Engineer: The target is the Phage-Barnase-EndoU-ColicinE5/D-RelE like nuclease 3 domain-containing protein from Methylobacteriaceae.

Target sequence: MDFEHLLGLHTGTYHHSLAITEISPPIARSLSANVTTVLLSADTIRKQLKHHRELPISAYRYVRNALVMGEYRQDSPRSAIVLYTHNVEPYQNFRVYLKATQSGDEIYLLSFLIMRDRDLKREQRKPFPVIRPHLETRKGAEAP

Starting minibinder: RLERFKEFLRKLKKQDPNSPLMKRIEEVAAEAKRAAGGMTDEEYGQSLEDAVIEVFDEIRRKQ

The two are predicted to dock like this:
């Protein structure tokens, strides 16, 4: 993700949707999406600044990791909640909300939050089907 | 990506050259440049990007 464009979305000098990352094809199919690119729009950033003032811009360093490693829970035919725990400093929990357009031609990040541990536990107790569990870095990847 | 980020900073300065935001960005950019000795371009670019992002967060915390 290009941070100059992310900052441009925040200042109002960049008006295009910003590609965050690609999600796996099985996850995209669960959202009825024909594409794997997750987009961040100026409208999303405007809403984030209005409703989630506490979220620092630096938190967006972790949004790609959340989409790659996080647990996906399906809350509607075209949308999912992603729950991600960053397990090294800074130790933090993140929530991402994704939705595919009706056409399936685009996937948008609609919200991004930091969660307390109790908020994560509350999200995990909801009866949403798990599309994919949280991934972990495998220990012993080619240490001497 | 260092050159694209520098171009973004130049455009931002043209838009709002005397703001408290731009003053802080130029201060931290100068500090990052002085600390860049021995860094690769990728390392320096990351350091500069990190410093500028922190300025945006610093300014937002004061509002």
């Amino acid at each position: 993700m290009d941070f100059e464009h992310l900052l441009g979305l925040h200042t109002g000098t960049y008006h295009h949707s910003l590609a965050i990352t690609e999600i796996s094809p099985p996850i995209a199919r669960s959202l009825s999406a024909n594409v794997t690119t997750v987009l961040l729009s100026a409208d999303t950033i405007r809403k984030q600044l209005k409703h989630h003032r506490e979220l620092p811009i630096s938190a967006y360093r972790y949004v790609r990791n959340a989409l790659v490693m996080g647990e996906y829970r399906q809350d509607s035919p075209r949308s999912a909640i992603v729950l991600y725990t960053h397990n090294v400093e800074p130790y933090q929990n993140f929530r991402v909300y994704l939705k595919a357009t009706q056409s399936g031609d685009e996937i948008y990040l609609l919200s991004f939050l930091i969660m307390r541990d109790r908020d994560l536990k509350r999200e995990q107790r909801k009866p949403f089907p798990v599309i994919r569990p949280h991934l972990e870095t495998r220990k012993g990847a080619e240490a001497p | 990506r260092l050159e694209r980020f520098k171009e973004f900073l130049r455009k931002l300065k043209k838009q709002d050259p005397n703001s408290p935001l731009m003053k802080r960005i130029e201060e931290v950019a100068a500090e990052a440049k002085r600390a860049a000795g021995g860094m690769t371009d990728e390392e320096y670019g990351q350091s500069l990007e990190d410093a500028v992002i922190e300025v945006f967060d610093e300014i937002r915390r004061k509002q």

How does it sit?

Analyst: All structures and outcomes here are computed, not measured. The binder's first helix lays Phe5 and Phe8 against target Glu4 and Leu7, while its Arg4 pairs with that glutamate. From its third helix, Ile53 and Phe56 cover a hydrophobic patch around target Leu7 and Ile57. Binder Asp57 hydrogen-bonds to target Ile57 and Ser58, and binder Asp50 forms a salt bridge with target Arg61.

Engineer: What does I53E do?

Analyst: Predicted binding is sharply reduced, with no reliable pose. The isoleucine packs against target Phe3, Leu7, Ile57 and Ser58, and burying a charge in that largely greasy patch is probably costly.

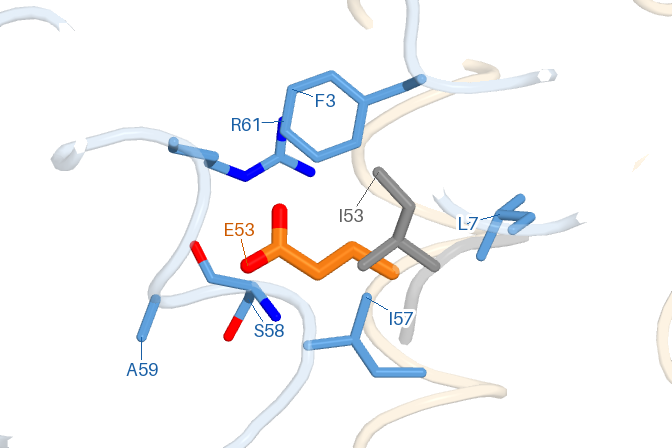
I53E overlaid on the earlier pose near target Phe3, Leu7 and Ile57, with the old side chain gray, the new orange and target residues blue. Each close-up shows one of several predicted models, with close polar atoms joined by dashes; the discussion ignores those that don't recur across predictions.

Engineer: And R34A/D57E?

Analyst: Predicted binding is greatly reduced, and the placement becomes uncertain. Binder Arg34 has no lasting target contact, so suspicion falls on lengthening Asp57, which may misalign its hydrogen bonds to the target's Ser58 side chain and nearby backbone.

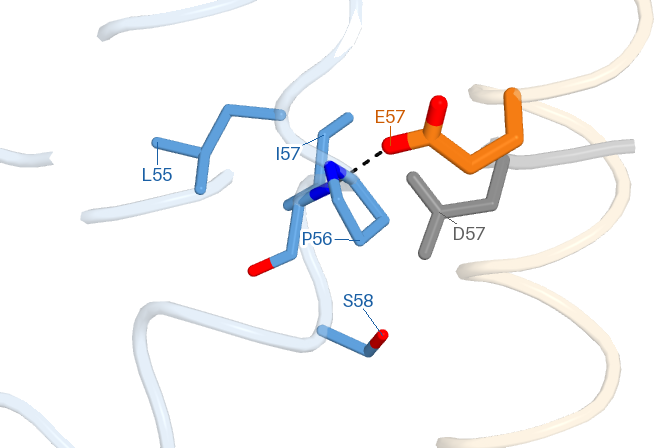
D57E beside target Pro56, Ile57 and Ser58.

Engineer: What about K6L/V55A/D57E?

Analyst: Again, predicted binding is heavily reduced, without a dependable pose. Binder Lys6 and Val55 lie outside the interface, leaving Asp57 as the shared suspect.

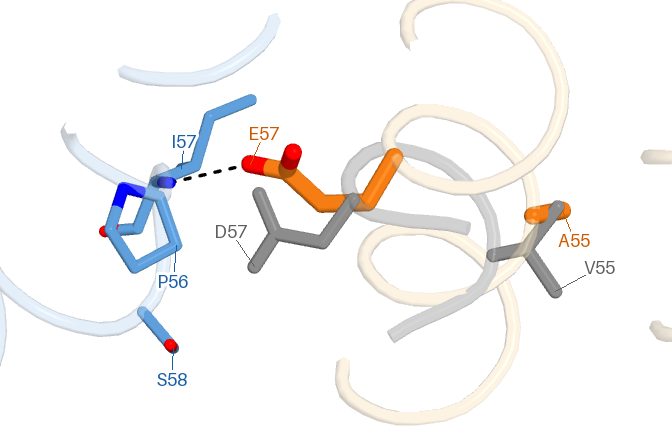
D57E and V55A, with target Pro56, Ile57 and Ser58.

Engineer: How does E7D/R60Y fare?

Analyst: Predicted binding is improved, and this variant becomes the template, the design that later swaps build on. Binder Arg60 hydrogen-bonds to the backbone of target Arg53 and Leu55. Tyrosine instead packs on target His10 and Leu49 and bonds to the His10 backbone, while its own backbone bonds to Arg53. Binder Glu49 also gains a salt bridge with target Arg61. The ring plausibly fills this site better, though E7D, away from the interface, could contribute.

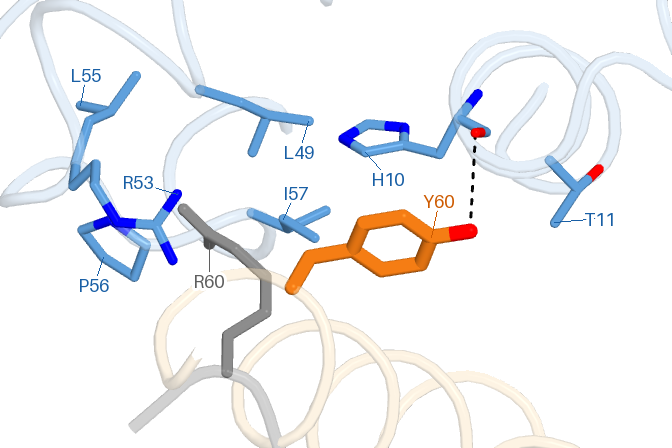
R60Y among target His10, Leu49, Arg53 and Leu55.

Engineer: What comes of R1S/A32V/D57E?

Analyst: Predicted binding is reduced. Ser1 removes a positive charge near target Arg61, and binder position 32 stays clear of the target. Glu57 keeps the aspartate's contacts with target Pro56 and Ile57, but binder Tyr60 loses its backbone bond to target Arg53. The cause is unclear.

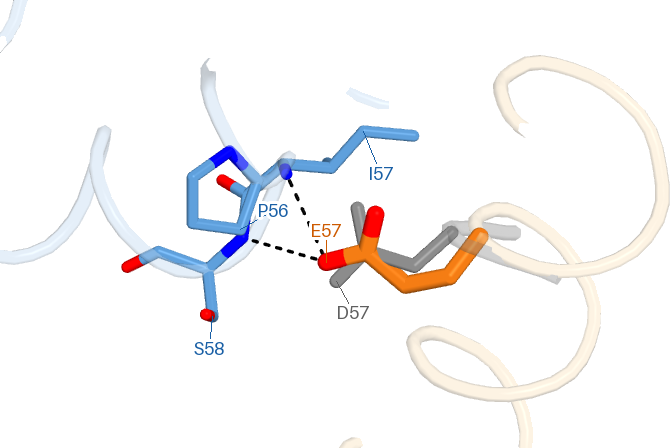
D57E next to target Pro56, Ile57 and Ser58.

Engineer: And D57E/K62A?

Analyst: This pair leaves predicted binding far reduced and the pose unresolved. Binder Lys62 only grazes target Arg53, so disturbing the closely fitted Asp57 seems the likelier cause.

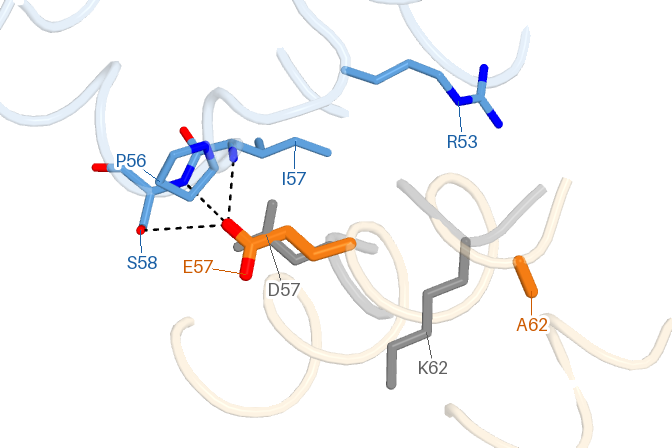
D57E and K62A, with target Arg53, Pro56, Ile57 and Ser58.

Engineer: What happens with R4H/L12T/E49D?

Analyst: Predicted binding is strongly reduced, with no trustworthy pose. In the template, Arg4 pairs with target Asp2 and Glu4, Leu12 rests on target Thr11, and Glu49 reaches target Phe3 and Arg61. Less charge, less hydrophobic surface or shorter reach could each matter.

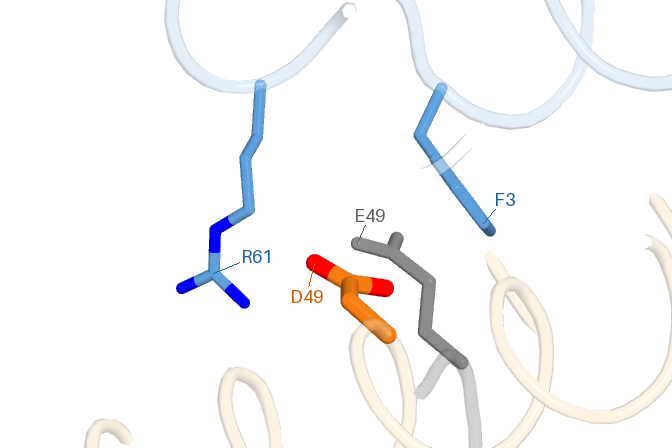
E49D near target Phe3 and Arg61.

Engineer: How about D50S/Y60H/Q63N?

Analyst: Predicted binding is much reduced, and no clear pose emerges. Serine cannot keep binder Asp50's salt bridge to target Arg61, and histidine offers target His10 and Leu49 a smaller, more polar ring. Binder Gln63 merely brushes target Arg53, so the other swaps look more consequential.

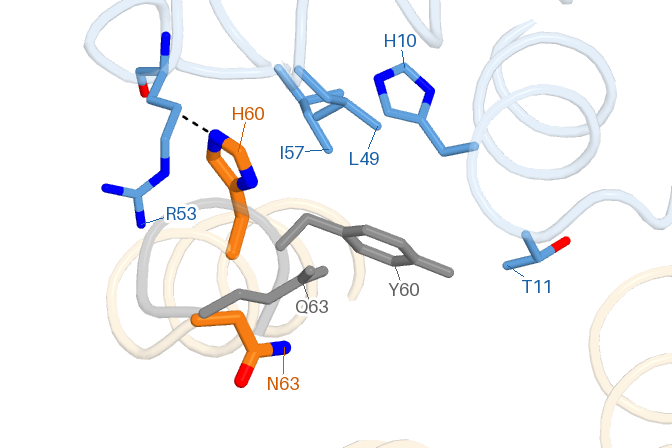
Y60H and Q63N, with target His10, Leu49 and Arg53.

Engineer: And R34A/D57E on the current template?

Analyst: As before, predicted binding is severely reduced, with no settled pose. Binder Tyr60 apparently cannot make up for this pair, which alters the residue lying against target Pro56 and Ile57.

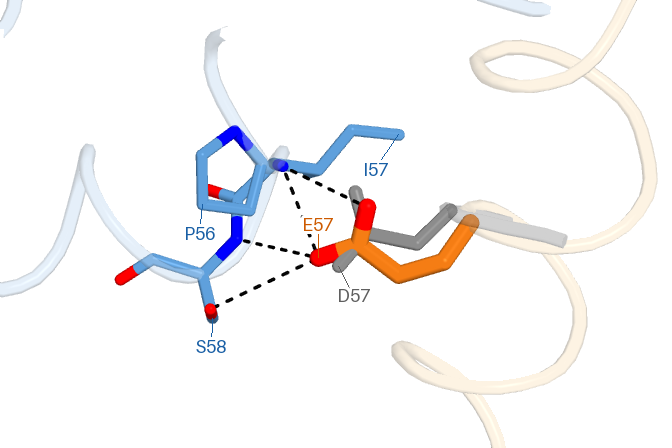
D57E alongside target Pro56, Ile57 and Ser58.

Engineer: What does R4D/E49D/K62I give?

Analyst: Greatly reduced predicted binding and an uncertain placement. Aspartate at binder position 4 would face target Asp2 and Glu4, probably turning attraction into repulsion. Asp49 may also fall short of target Arg61, while binder position 62 has little contact to lose.

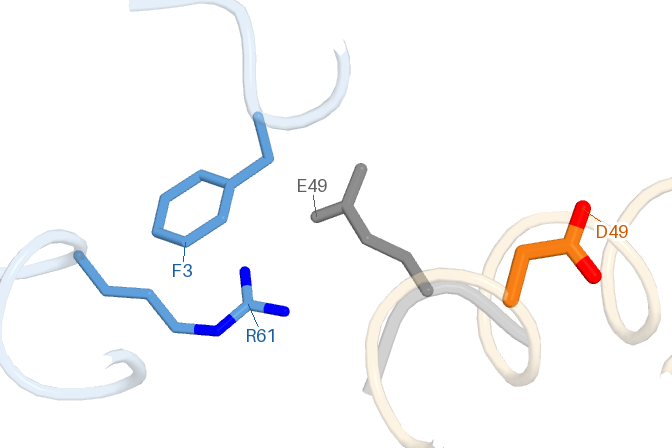
E49D overlaid on the earlier pose, near target Phe3 and Arg61.

Engineer: What about F5M alone?

Analyst: Predicted binding is reduced. The phenylalanine packs on target Glu4 and Leu7, whereas the slimmer methionine only skims them. Binder Arg4 also loses its salt bridge to target Asp2, and either loss may contribute.

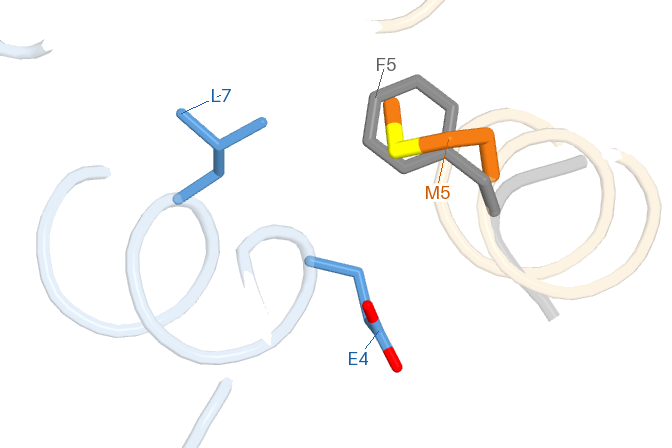
F5M beside target Glu4 and Leu7.

Engineer: And F5M/V55A/K62A?

Analyst: Here predicted binding is improved, making this the template. Met5 packs on target Glu4, and neither alanine holds a target contact. Binder Phe56 regains target Ile57, while binder Ile53 shifts from target Leu7 and Ile57 toward Arg61, which loses its bridge with binder Glu49. Since F5M alone is unfavorable, one or both alanines seem to help indirectly, but the contacts do not explain how.

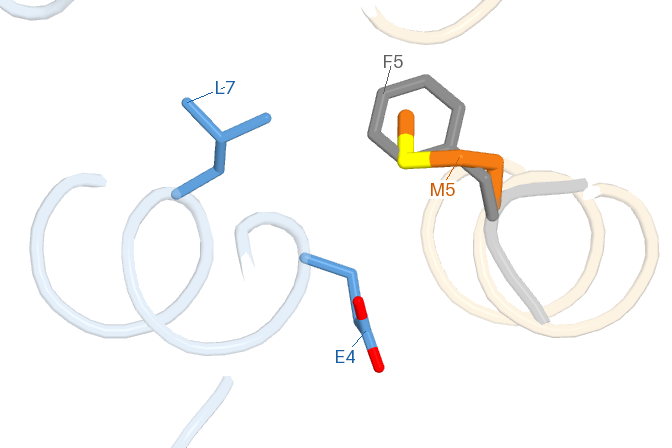
F5M with target Glu4 and Leu7.

Engineer: What does R1S do by itself?

Analyst: Predicted binding is improved, and the template takes on the swap. Arg1 has no stable partner, whereas Ser1 hydrogen-bonds through its backbone to target Glu4. Binder Arg4 gives up its salt bridge to that glutamate, so a small first residue may let the helix end settle more favorably.

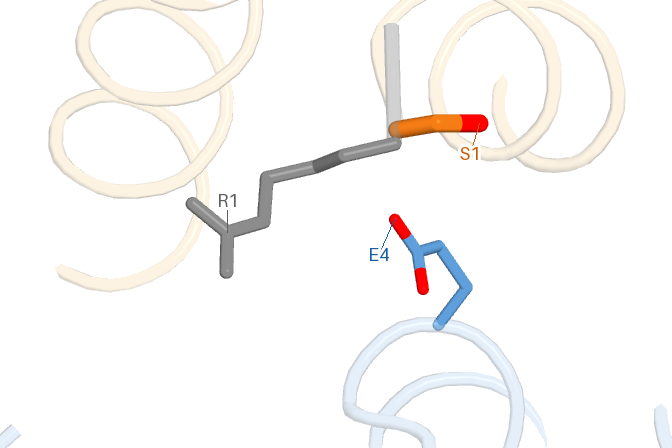
R1S near target Glu4.

Engineer: How does E26L/D57E do?

Analyst: Predicted binding is steeply reduced, with no convincing pose. Binder Glu26 is off the interface, while Asp57 bonds to target Ile57 and Ser58 in this template. Extra length again may spoil that geometry.

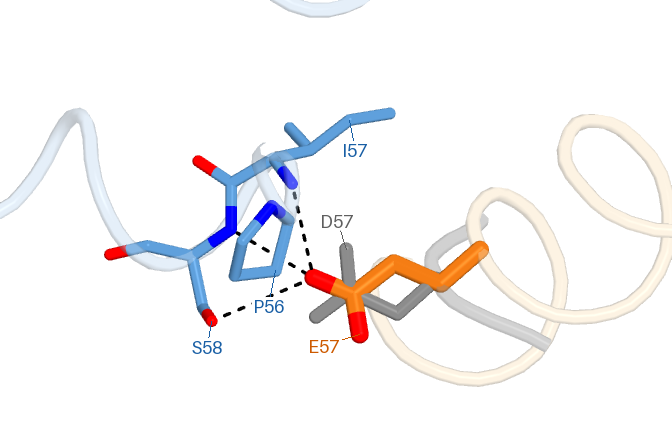
D57E by target Pro56, Ile57 and Ser58.

Engineer: And S1R/I53V/Y60R?

Analyst: Predicted binding is reduced by a wide margin. Arg1 forfeits the bond to target Glu4. Val53 still reaches the hydrophobic patch, though with less bulk. Arg60 returns to the backbone of target Arg53 and Leu55, abandoning His10 and Leu49. The reversions probably cost something, but the valine's share cannot be separated.

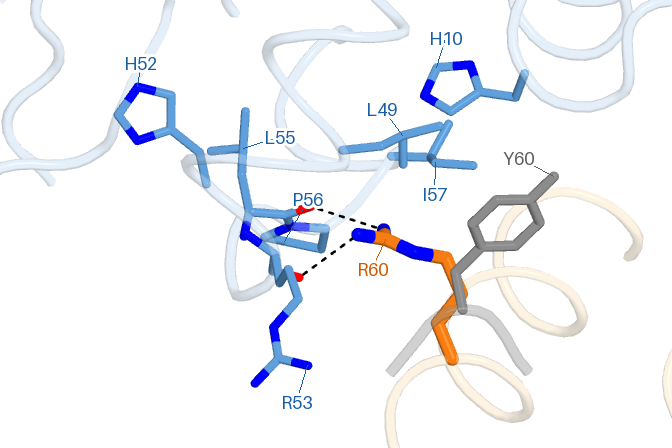
Y60R among target His10, Leu49, Arg53 and Leu55.

Engineer: What about R34A alone?

Analyst: Predicted binding is essentially unchanged, so the template stays. Neither side chain engages the target, and a new backbone bond from binder Gln63 to target Arg53 brings no evident gain. This strengthens the case against D57E in the earlier pairings.

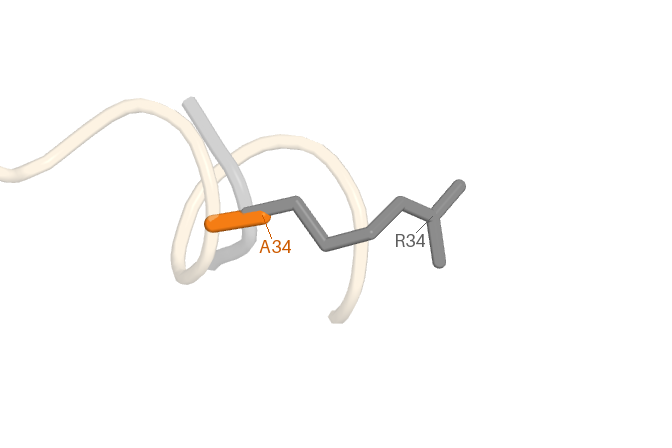
R34A, with no target residue close enough to draw.

Engineer: Which design comes out best?

Analyst: The template carrying R1S/F5M/E7D/V55A/R60Y/K62A. Its predicted binding is greatly improved over the start, with a confidently modelled interface.

Final sequence: SLERMKDFLRKLKKQDPNSPLMKRIEEVAAEAKRAAGGMTDEEYGQSLEDAVIEAFDEIYRAQ

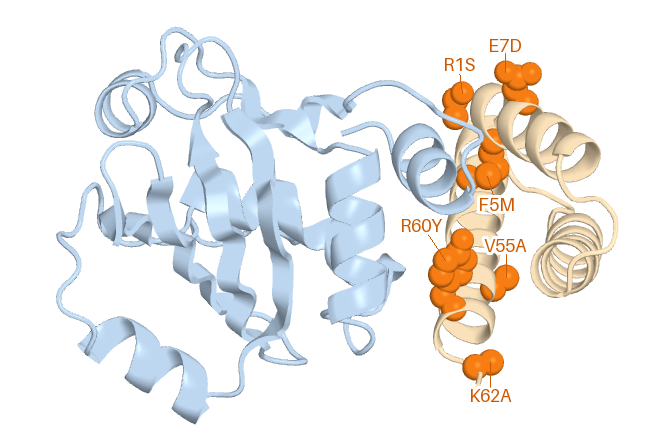
The final complex, with the target pale blue, the binder pale orange and side chains that differ from the start as orange spheres.

Engineer: So what does this target want from a binder?

Analyst: The predictions favor a hydrophobic center, with binder Phe8, Ile53 and Phe56 covering target Phe3, Leu7 and Ile57, and Tyr60 extending it to target His10 and Leu49. Around it, they favor complementary charges: binder Arg4 by target Asp2 and Glu4, and binder Asp50 by target Arg61. Binder position 57 suits a short aspartate bonding to target Ile57 and Ser58, and position 1 suits serine. Met5 is favored only in company with Ala55 and Ala62.

They argue against a buried charge at binder position 53. Less certainly, since these swaps never appear alone, they disfavor glutamate at 57, an acid at 4, and histidine or arginine in place of Tyr60.